The target is a bacterial PGDYG domain-containing protein, or possibly one domain of it.

Target sequence: MPKYRKKPVVIEAELYRPGLEDGFKDAFVSIGQVVRGEKIKIQKRPFIHTLEGDHIISPGDYIITGVEGERYPCKPDIFEKTYEKVE

Starting nanobody, numbered sequentially along the chain like the target: QVQLVESGGGLVQPGGSLRLSCAASGSLSSYLDVGWYRQAPGEQRESVASMDFHHGIDYADSVKGRFTISRDNAKNTVALQMNSLKPEDTAVYYCHALAMEGGLFVSYWGQGTQVTVSS

Co-folded model of the target and the binder:
């Protein structure tokens, strides 16, 4: 099986704040617990357009701008595991 | 505390019109998105029309061309003009506002107003 190494890149990121989104759309949102599951409702949430579709922004997400200018949201726990600050 | 109060619901014949209004206790300009949802018995609540804080407007496909959302900043209200009403538009209509408070998304809902379309 061929093996590959991902090329290292430096990206830009900032914590989501209103205005960074591309728009608002319906999303399924967990709003509590019920027997054997989460209580889920449809509510408006901000999103980012990507080539793979619209990605919903969650509270605390980082908005990453890649080297090609592509933007996408990243959960904070994933961001902390996969990125380090370069200064 | 934010309060949203809907008015303008009622009984109307197919092809008729209604205008819903939502009064907000806080400034509408401070919300990320305001709009209308509806729920028929036994169904999930669905988005009908919304306007974000950049005045981007979105409509459900089932109401495009028949419903118009508008905002009156002087009266601090959001309105939904509903024309060419059909029996399938029968539902409770809810005013909704989205805010960001303390780094979290917060939804505010009105108590709802009944719209019934029937001969």
């Amino acid at each position: 099986m061929p093996k590959y190494r991902k090329k290292p890149v430096v990206i830009e990121a900032e914590l989501y704040r209103p205005g960074l989104e591309d728009g608002f759309k319906d999303a399924f949102v967990s709003i509590g617990q019920v027997v054997r599951g989460e209580k889920i409702k449809i509510q408006k949430r901000p999103f980012i357009h990507t080539l793979e579709g619209d990605h919903i922004i969650s509270p605390g997400d980082y908005i990453i701008t890649g080297v090609e200018g592509e933007r996408y949201p990243c959960k904070p726990d994933i961001f902390e595991k996969t990125y380090e600050k370069v200064e | 505390q934010v309060q949203l109060v809907e008015s303008g619901g009622g009984l109307v014949q197919p092809g008729g019109s209604l205008r819903l209004s939502c009064a907000a206790s806080g400034s509408l300009s401070s919300y990320l998105d305001v709009g209308w949802y509806r729920q028929a018995p036994g169904e999930q609540r669905e988005s009908v029309a919304s306007m974000d804080f950049h005045h981007g407007i979105d409509y459900a496909d089932s109401v495009k061309g028949r419903f118009t959302i508008s905002r009156d900043n002087a009266k601090n209200t959001v309105a939904l003009q509903m024309n060419s009403l059909k029996p399938e538009d029968t539902a409770v209509y809810y005013c909704h506002a989205l805010a960001m408070e303390g780094g979290l998304f917060v939804s505010y809902w009105g108590q709802g107003t009944q719209v019934t379309v029937s001969s």

All structures and binding outcomes here are computed predictions, and none has been measured in an experiment.

What happens when the nanobody takes Asp52Asn and Phe105Val together? Asp52, in CDR2, rests against target Phe24, while Phe105, in CDR3, nestles among target Tyr16, Arg45, Pro46, Ser58 and Pro59. The pair is expected to reduce affinity sharply, and no reliable bound structure emerges. Valine probably cannot fill the space of an aromatic ring, though the lost charge at 52 may also matter.

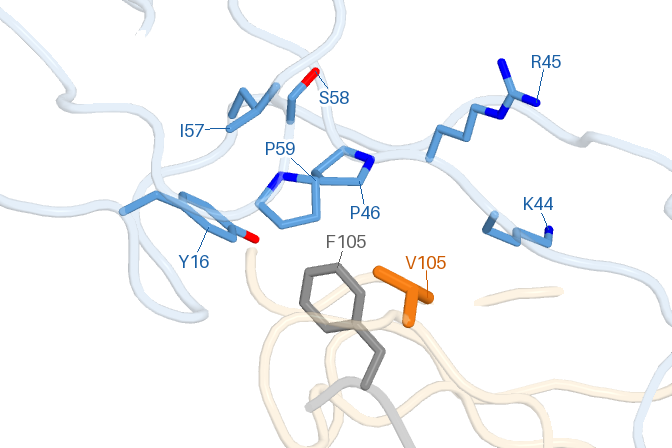
Phe105Val beside target Tyr16, Arg45, Pro46, Ser58 and Pro59, with the old side chain gray, the new one orange and target residues blue. Only one of the repeated predictions is pictured each time, with dashes for its possible hydrogen bonds; the description keeps to bonds found in a majority of the models.

What if Asp52Asn is paired with Met100Ala? Binder Asp52 touches target Phe24, and Met100, in CDR3, lies against target Tyr16 and Pro18. This candidate is expected to reduce affinity greatly and has no dependable placement on the target. Alanine gives up most of methionine's nonpolar reach, a plausible cost, but Asp52Asn is common to both losses so far and could be responsible.

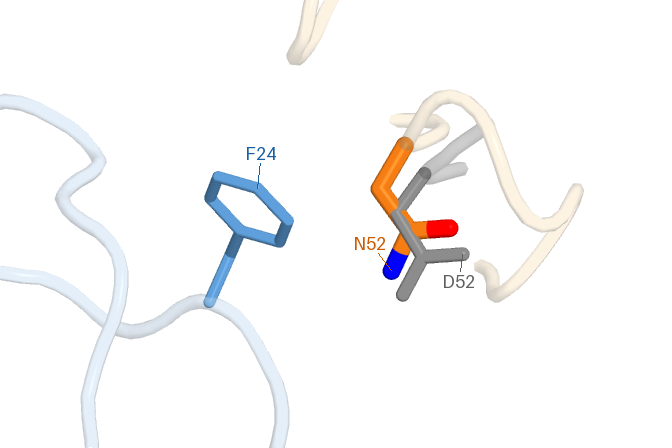
Asp52Asn next to target Phe24.

How does CDR1 respond to Leu32Lys and Asp33Thr? Leu32 sits on target Pro18 and Phe24, and Asp33 lies against target Lys44. A large reduction in affinity is expected, with the binding mode left uncertain. Lysine brings a charge to a nonpolar patch, which may be the trouble, although the two substitutions cannot be separated here.

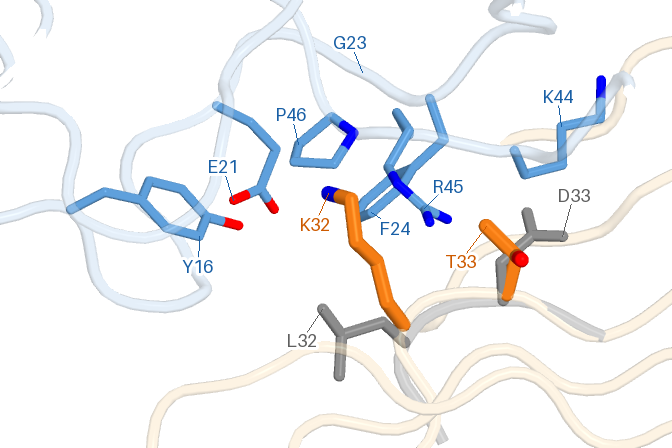
Leu32Lys and Asp33Thr, overlaid on the earlier pose, near target Tyr16, Phe24 and Lys44.

What about Asp33Arg with Ser50Pro? Both original residues meet target Lys44, Asp33 by lying against it and Ser50, in CDR2, through a hydrogen bond. Together the substitutions are expected to reduce affinity severely, and no convincing complex forms. Arginine may repel the lysine, while proline removes the hydroxyl and could distort the nanobody's backbone.

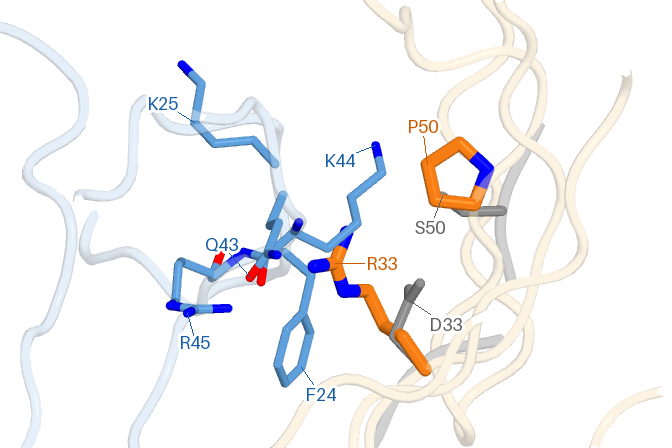
Asp33Arg and Ser50Pro, overlaid on the earlier pose, near target Phe24, Lys44 and Arg45.

Where does Asp58Trp lead when combined with Phe105Val? Binder Asp58, in CDR2, forms a salt bridge with target Lys44, and Phe105 occupies the site around target Tyr16 and Pro46. Affinity is expected to fall a long way, and the nanobody's position becomes unclear. Tryptophan cannot make the salt bridge and valine offers less surface than the ring, so either could contribute.

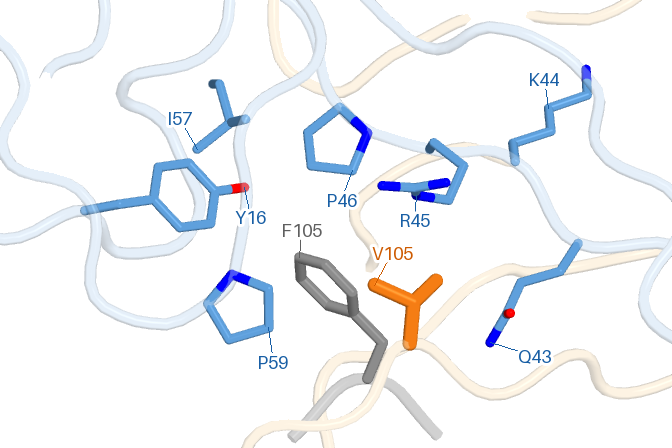
Phe105Val among target Tyr16, Arg45, Pro46 and Pro59.

What do Ser50Asn and Phe53Tyr do in CDR2? Ser50 hydrogen bonds to target Lys44, and Phe53 covers target Pro18 and Phe24. The combination is expected to reduce affinity. Tyr53 keeps the ring's contacts, leans on target Glu21, and hydrogen bonds to it and to the backbone of target Gly19. Asn50, however, touches Lys44 without a hydrogen bond, and binder Leu98 loses contact with that lysine. The disturbance around Lys44 may outweigh the new bonds, which must compete with water.

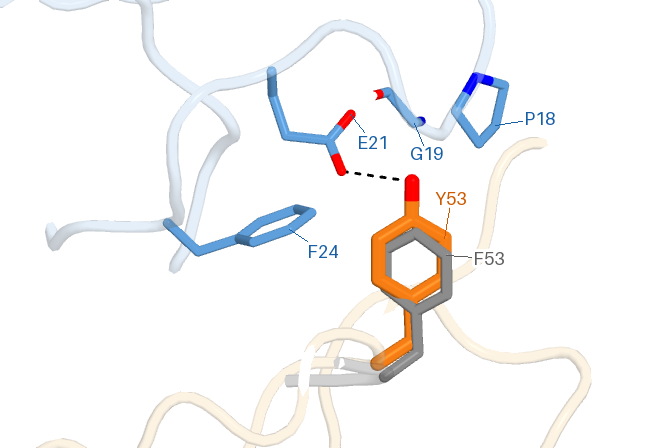
Phe53Tyr with target Pro18, Gly19, Glu21 and Phe24.

How do Leu32Thr and Gly103Tyr fare? Leu32 rests on target Pro18 and Phe24, while Gly103, in CDR3, only grazes target Pro59 and Gly60. They are expected to reduce affinity substantially, leaving no trustworthy docked arrangement. Threonine is shorter and more polar than leucine, and replacing glycine with a bulky ring may restrict the loop's shape.

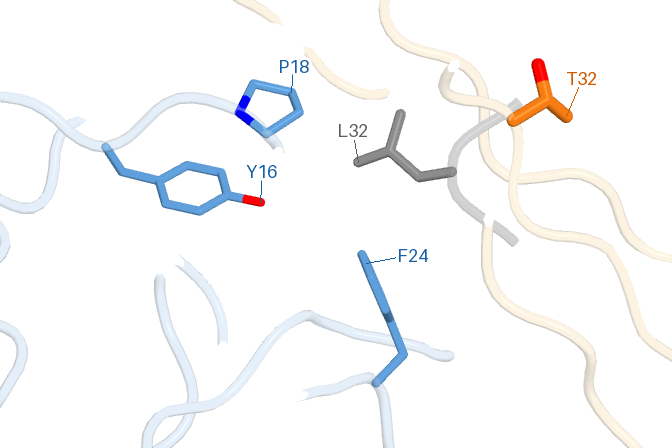
Leu32Thr, overlaid on the earlier pose, beside target Tyr16, Pro18 and Phe24.

What follows from His54Glu and Phe105Leu? His54, in CDR2, brushes target Gly19 and Glu21, and Phe105 sits against target Tyr16, Pro46 and their neighbors. Here the expectation is much reduced affinity, with no well-defined complex. Leucine is hydrophobic but lacks the flat ring that the site may need, and Glu54 could be repelled by target Glu21.

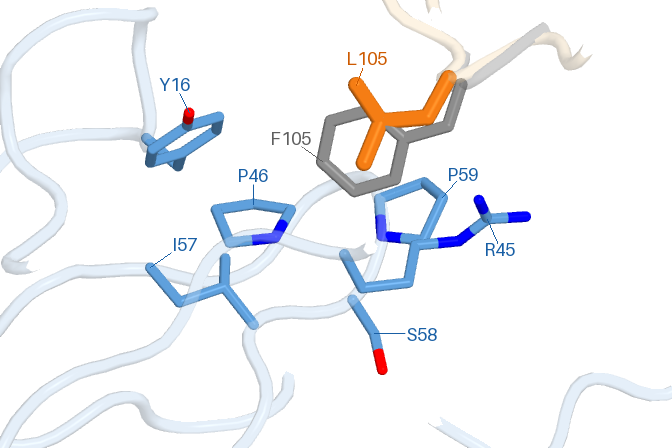
Phe105Leu, overlaid on the earlier pose, among target Tyr16, Arg45, Pro46 and Pro59.

What comes of Asp52Glu together with Phe53Thr? Both original residues touch target Phe24, and Phe53 also reaches target Pro18. Affinity is expected to stay about the same, so the starting design remains the current lead. Glu52 keeps the contact with Phe24, while Thr53 has no consistent partner. Elsewhere, binder Asp33 gains a salt bridge to target Lys44, His54 settles against target Gly19, and His55 hydrogen bonds to the backbone of target Glu21. These adjustments may compensate for the missing ring.

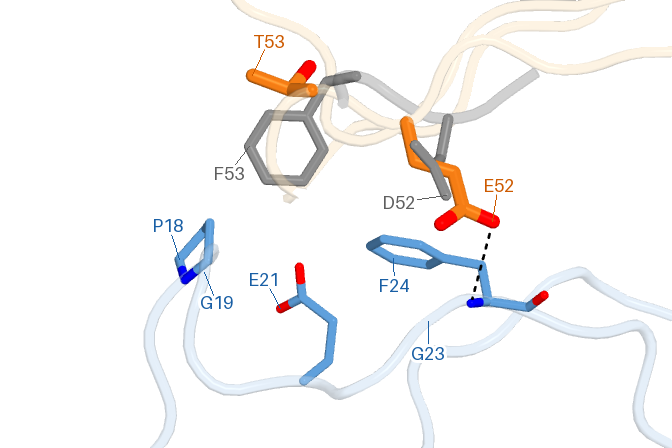
Asp52Glu and Phe53Thr near target Pro18, Gly19, Glu21 and Phe24.

What is the effect of Asp33Thr alongside Ser107Asp? Asp33 lies against target Lys44, and Ser107, in CDR3, makes only glancing contact with target Gln43. This pair is expected to enhance affinity, and it becomes the current lead. Thr33 touches target Phe24 as well as Lys44, while Asp107 rests on Gln43 and forms a salt bridge with target Arg45. Binder Leu98 trades its contact with Lys44 for one with Arg45. Threonine's methyl group and the new charge pair could both help. Since Thr33 is acceptable here, Leu32Lys looks the likelier cause of the earlier CDR1 loss.

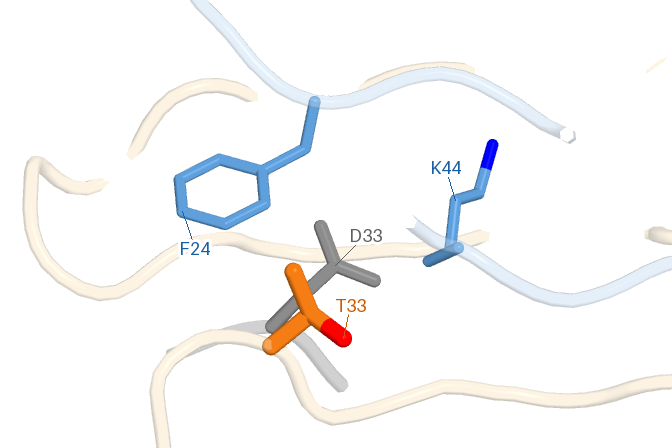
Asp33Thr with target Phe24 and Lys44.

How does this lead take Ser50Met and Asp107Tyr? Binder Ser50 now only skims target Lys44, while Asp107 touches target Gln43 and pairs with target Arg45. The candidate is expected to reduce affinity steeply, and its bound position is unresolved. Methionine may crowd the space beside Lys44. The salt bridge goes too, so this comparison alone cannot assign the loss.

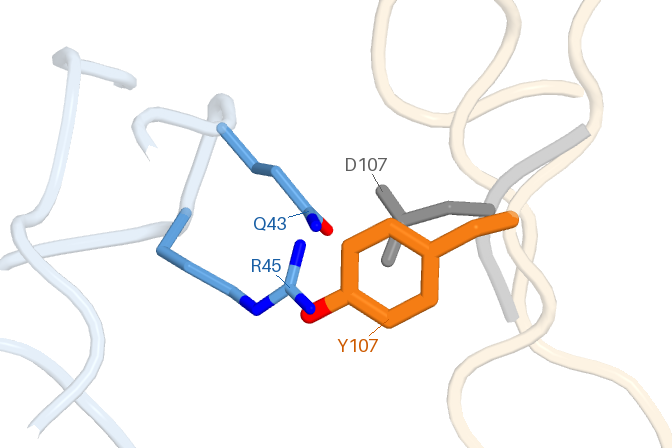
Asp107Tyr, overlaid on the earlier pose, beside target Gln43 and Arg45.

What do Asp52Tyr and Phe105Asp bring? Binder Asp52 borders target Phe24, and Phe105 contacts the group from target Tyr16 to Pro59. They are expected to reduce affinity by a wide margin, with no credible complex. Aspartate could in principle pair with target Arg45, but it probably fits poorly against tyrosine and proline rings. The added bulk at 52 may also interfere.

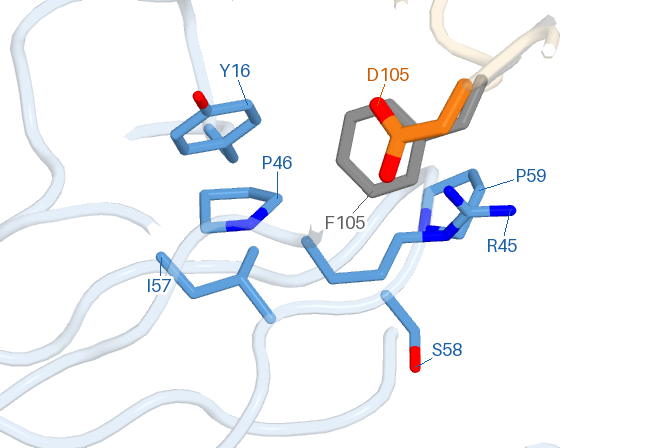
Phe105Asp, overlaid on the earlier pose, among target Tyr16, Arg45, Pro46 and Pro59.

And Ser50Trp with Phe105Lys? Binder Ser50 lightly touches target Lys44, while the neighbors of Phe105 include target Arg45 and Pro46. Much lower affinity is expected, and the nanobody finds no clear place to sit. Tryptophan may be too large for position 50, and lysine puts a positive charge near an arginine in an otherwise largely nonpolar site.

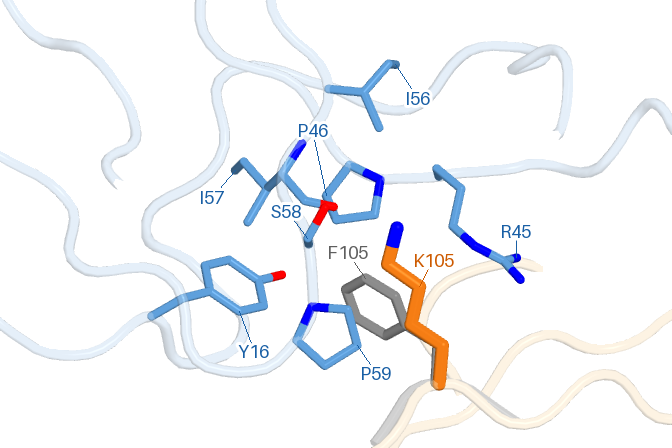
Phe105Lys, overlaid on the earlier pose, near target Tyr16, Arg45, Pro46 and Pro59.

What does Leu104Thr do alone? Leu104, in CDR3, rests against target Pro59. The substitution is expected to leave affinity essentially unchanged and is not carried forward. Thr104 makes only faint contact with the proline, which suggests that leucine's packing there contributes little.

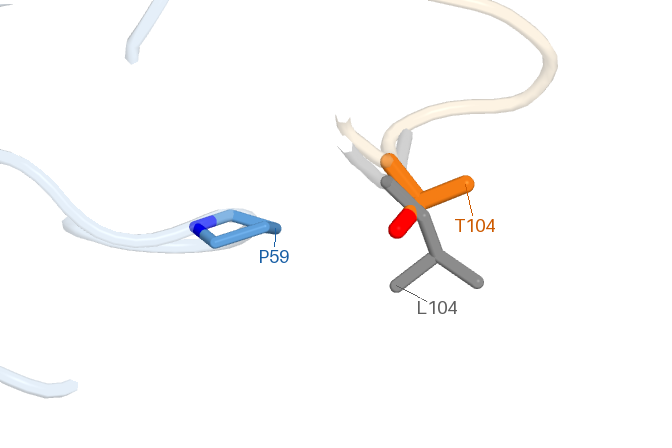
Leu104Thr beside target Pro59.

What happens when His55Gly accompanies Asp107Tyr? His55, in CDR2, has no lasting contact with the target, and Asp107 lies on target Gln43 with its salt bridge to target Arg45. The two are expected to enhance affinity, and this candidate becomes the current lead.

Gly55 has no steady partner either. Tyr107 lies along target Gln43 and Lys44 and hydrogen bonds to Gln43, Arg45 and the Lys44 backbone, while its own backbone bonds to target Gln33. The framework gains contacts too: the nanobody's own Arg45 forms a salt bridge with target Glu38 and rests on target Ile40, and its Ser47 hydrogen bonds to target Asp26. In exchange, binder Tyr37 loses its bond to the Lys44 backbone, Asp58 its salt bridge to Lys44, and Leu98 its contact with target Arg45. Tyrosine's combination of ring and hydroxyl plausibly suits these long polar side chains, though Gly55 may help indirectly. The result also makes Ser50Met the stronger suspect in the earlier pairing with Asp107Tyr.

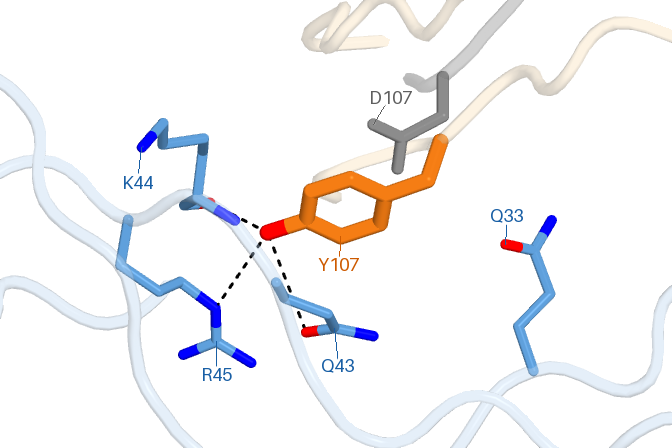
Asp107Tyr with target Gln33, Gln43, Lys44 and Arg45.

What does Leu104Thr do in this new setting? Binder Leu104 now only grazes target Pro59. This time the substitution is expected to enhance affinity, and it joins the current lead. Thr104 touches the proline just as lightly, so the contacts do not explain the gain. The same substitution can evidently be predicted to behave differently once other positions have changed.

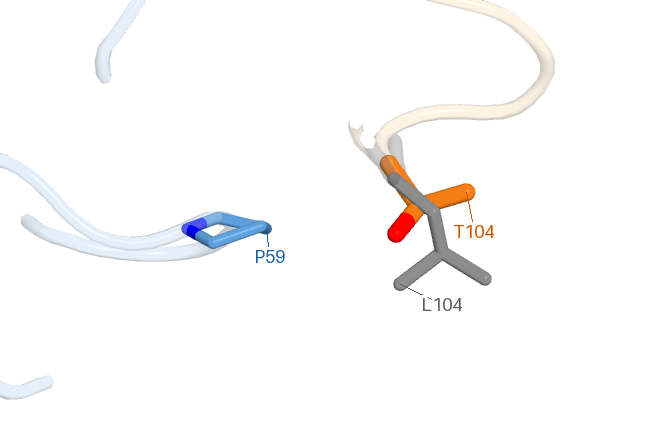
Leu104Thr next to target Pro59.

How do His54Asn and Phe105Tyr compare with the current lead? Binder His54 skims target Gly19 and Glu21, and Phe105 still sits among target Tyr16, Arg45, Pro46, Ser58 and Pro59. A large drop in affinity is expected, with no reliable binding geometry. Tyrosine adds only a hydroxyl, so the site may lack room or a partner for it, although Asn54 cannot be ruled out.

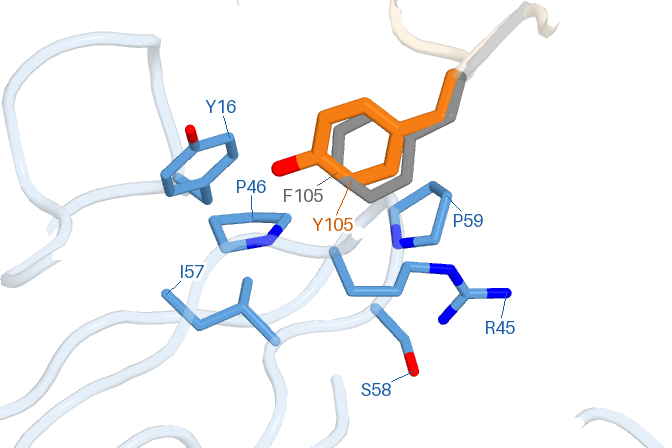
Phe105Tyr, overlaid on the earlier pose, among target Tyr16, Arg45, Pro46 and Pro59.

What about His54Lys by itself? The binder's histidine has only slight contact with target Gly19 and Glu21. Affinity is expected to hold about steady, and the current lead is kept. Lys54 forms a salt bridge with Glu21 and hydrogen bonds to its backbone. At the edge of the interface, such bonds may only repay the cost of shedding water and restraining a flexible side chain.

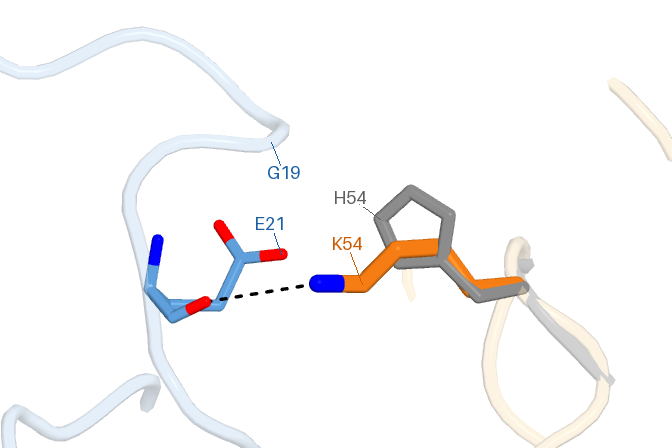
His54Lys with target Gly19 and Glu21.

What results from Leu32Gln and Ser50Lys? Binder Leu32 covers target Pro18 and Phe24, while Ser50 sits just within reach of target Lys44. The pair is expected to reduce affinity heavily, and the complex cannot be modelled with confidence. Glutamine puts a polar amide on a nonpolar patch, and the new lysine may crowd or repel Lys44.

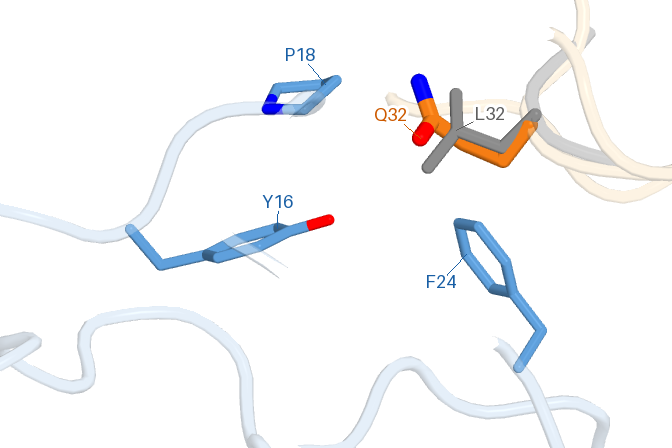
Leu32Gln, overlaid on the earlier pose, beside target Tyr16, Pro18 and Phe24.

The best design overall carries Asp33Thr, His55Gly, Leu104Thr and Ser107Tyr, the last reached by way of aspartate. It is expected to enhance affinity greatly over the starting nanobody, though its predicted interface is only moderately confident.

Its sequence: QVQLVESGGGLVQPGGSLRLSCAASGSLSSYLTVGWYRQAPGEQRESVASMDFHGGIDYADSVKGRFTISRDNAKNTVALQMNSLKPEDTAVYYCHALAMEGGTFVYYWGQGTQVTVSS

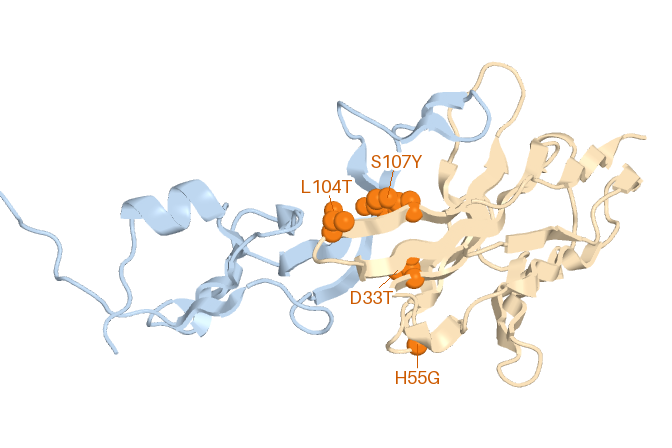
The whole final complex, with the target pale blue, the nanobody pale orange and side chains that differ from the start as orange spheres.

For this target, the predictions favor nonpolar cover over Tyr16, Pro18 and Phe24, supplied by binder Leu32, Phe53, Leu98 and Met100, although Phe53 can give way to threonine alongside Asp52Glu. They also favor phenylalanine at binder position 105, among target Tyr16, Arg45, Pro46, Ser58 and Pro59. Every candidate that replaces Phe105 or Leu32 has far lower predicted affinity, though each also carries a second substitution.

Along target Gln43, Lys44 and Arg45, the preference is for tyrosine at binder position 107, with threonine at 33 spanning target Phe24 and Lys44. The favored design also has glycine at 55 and threonine at 104, neither explained by direct contacts. Its framework extends the interface, with binder Tyr37 on target Asp26 and Ile42, binder Gln39 and Arg45 meeting target Glu38, binder Trp109 on target Gln33, Val35 and Ile40, and binder Gly110 and Gln111 at target Arg36.

With the same caution about paired substitutions, the predictions favor keeping a small serine at binder position 50 and an acidic residue at 52. They argue against polar replacements at 32, against bulk or positive charge beside target Lys44 at 33 and 50, and against counting on extra bonds to target Glu21, which bring no predicted gain in the candidates that make them.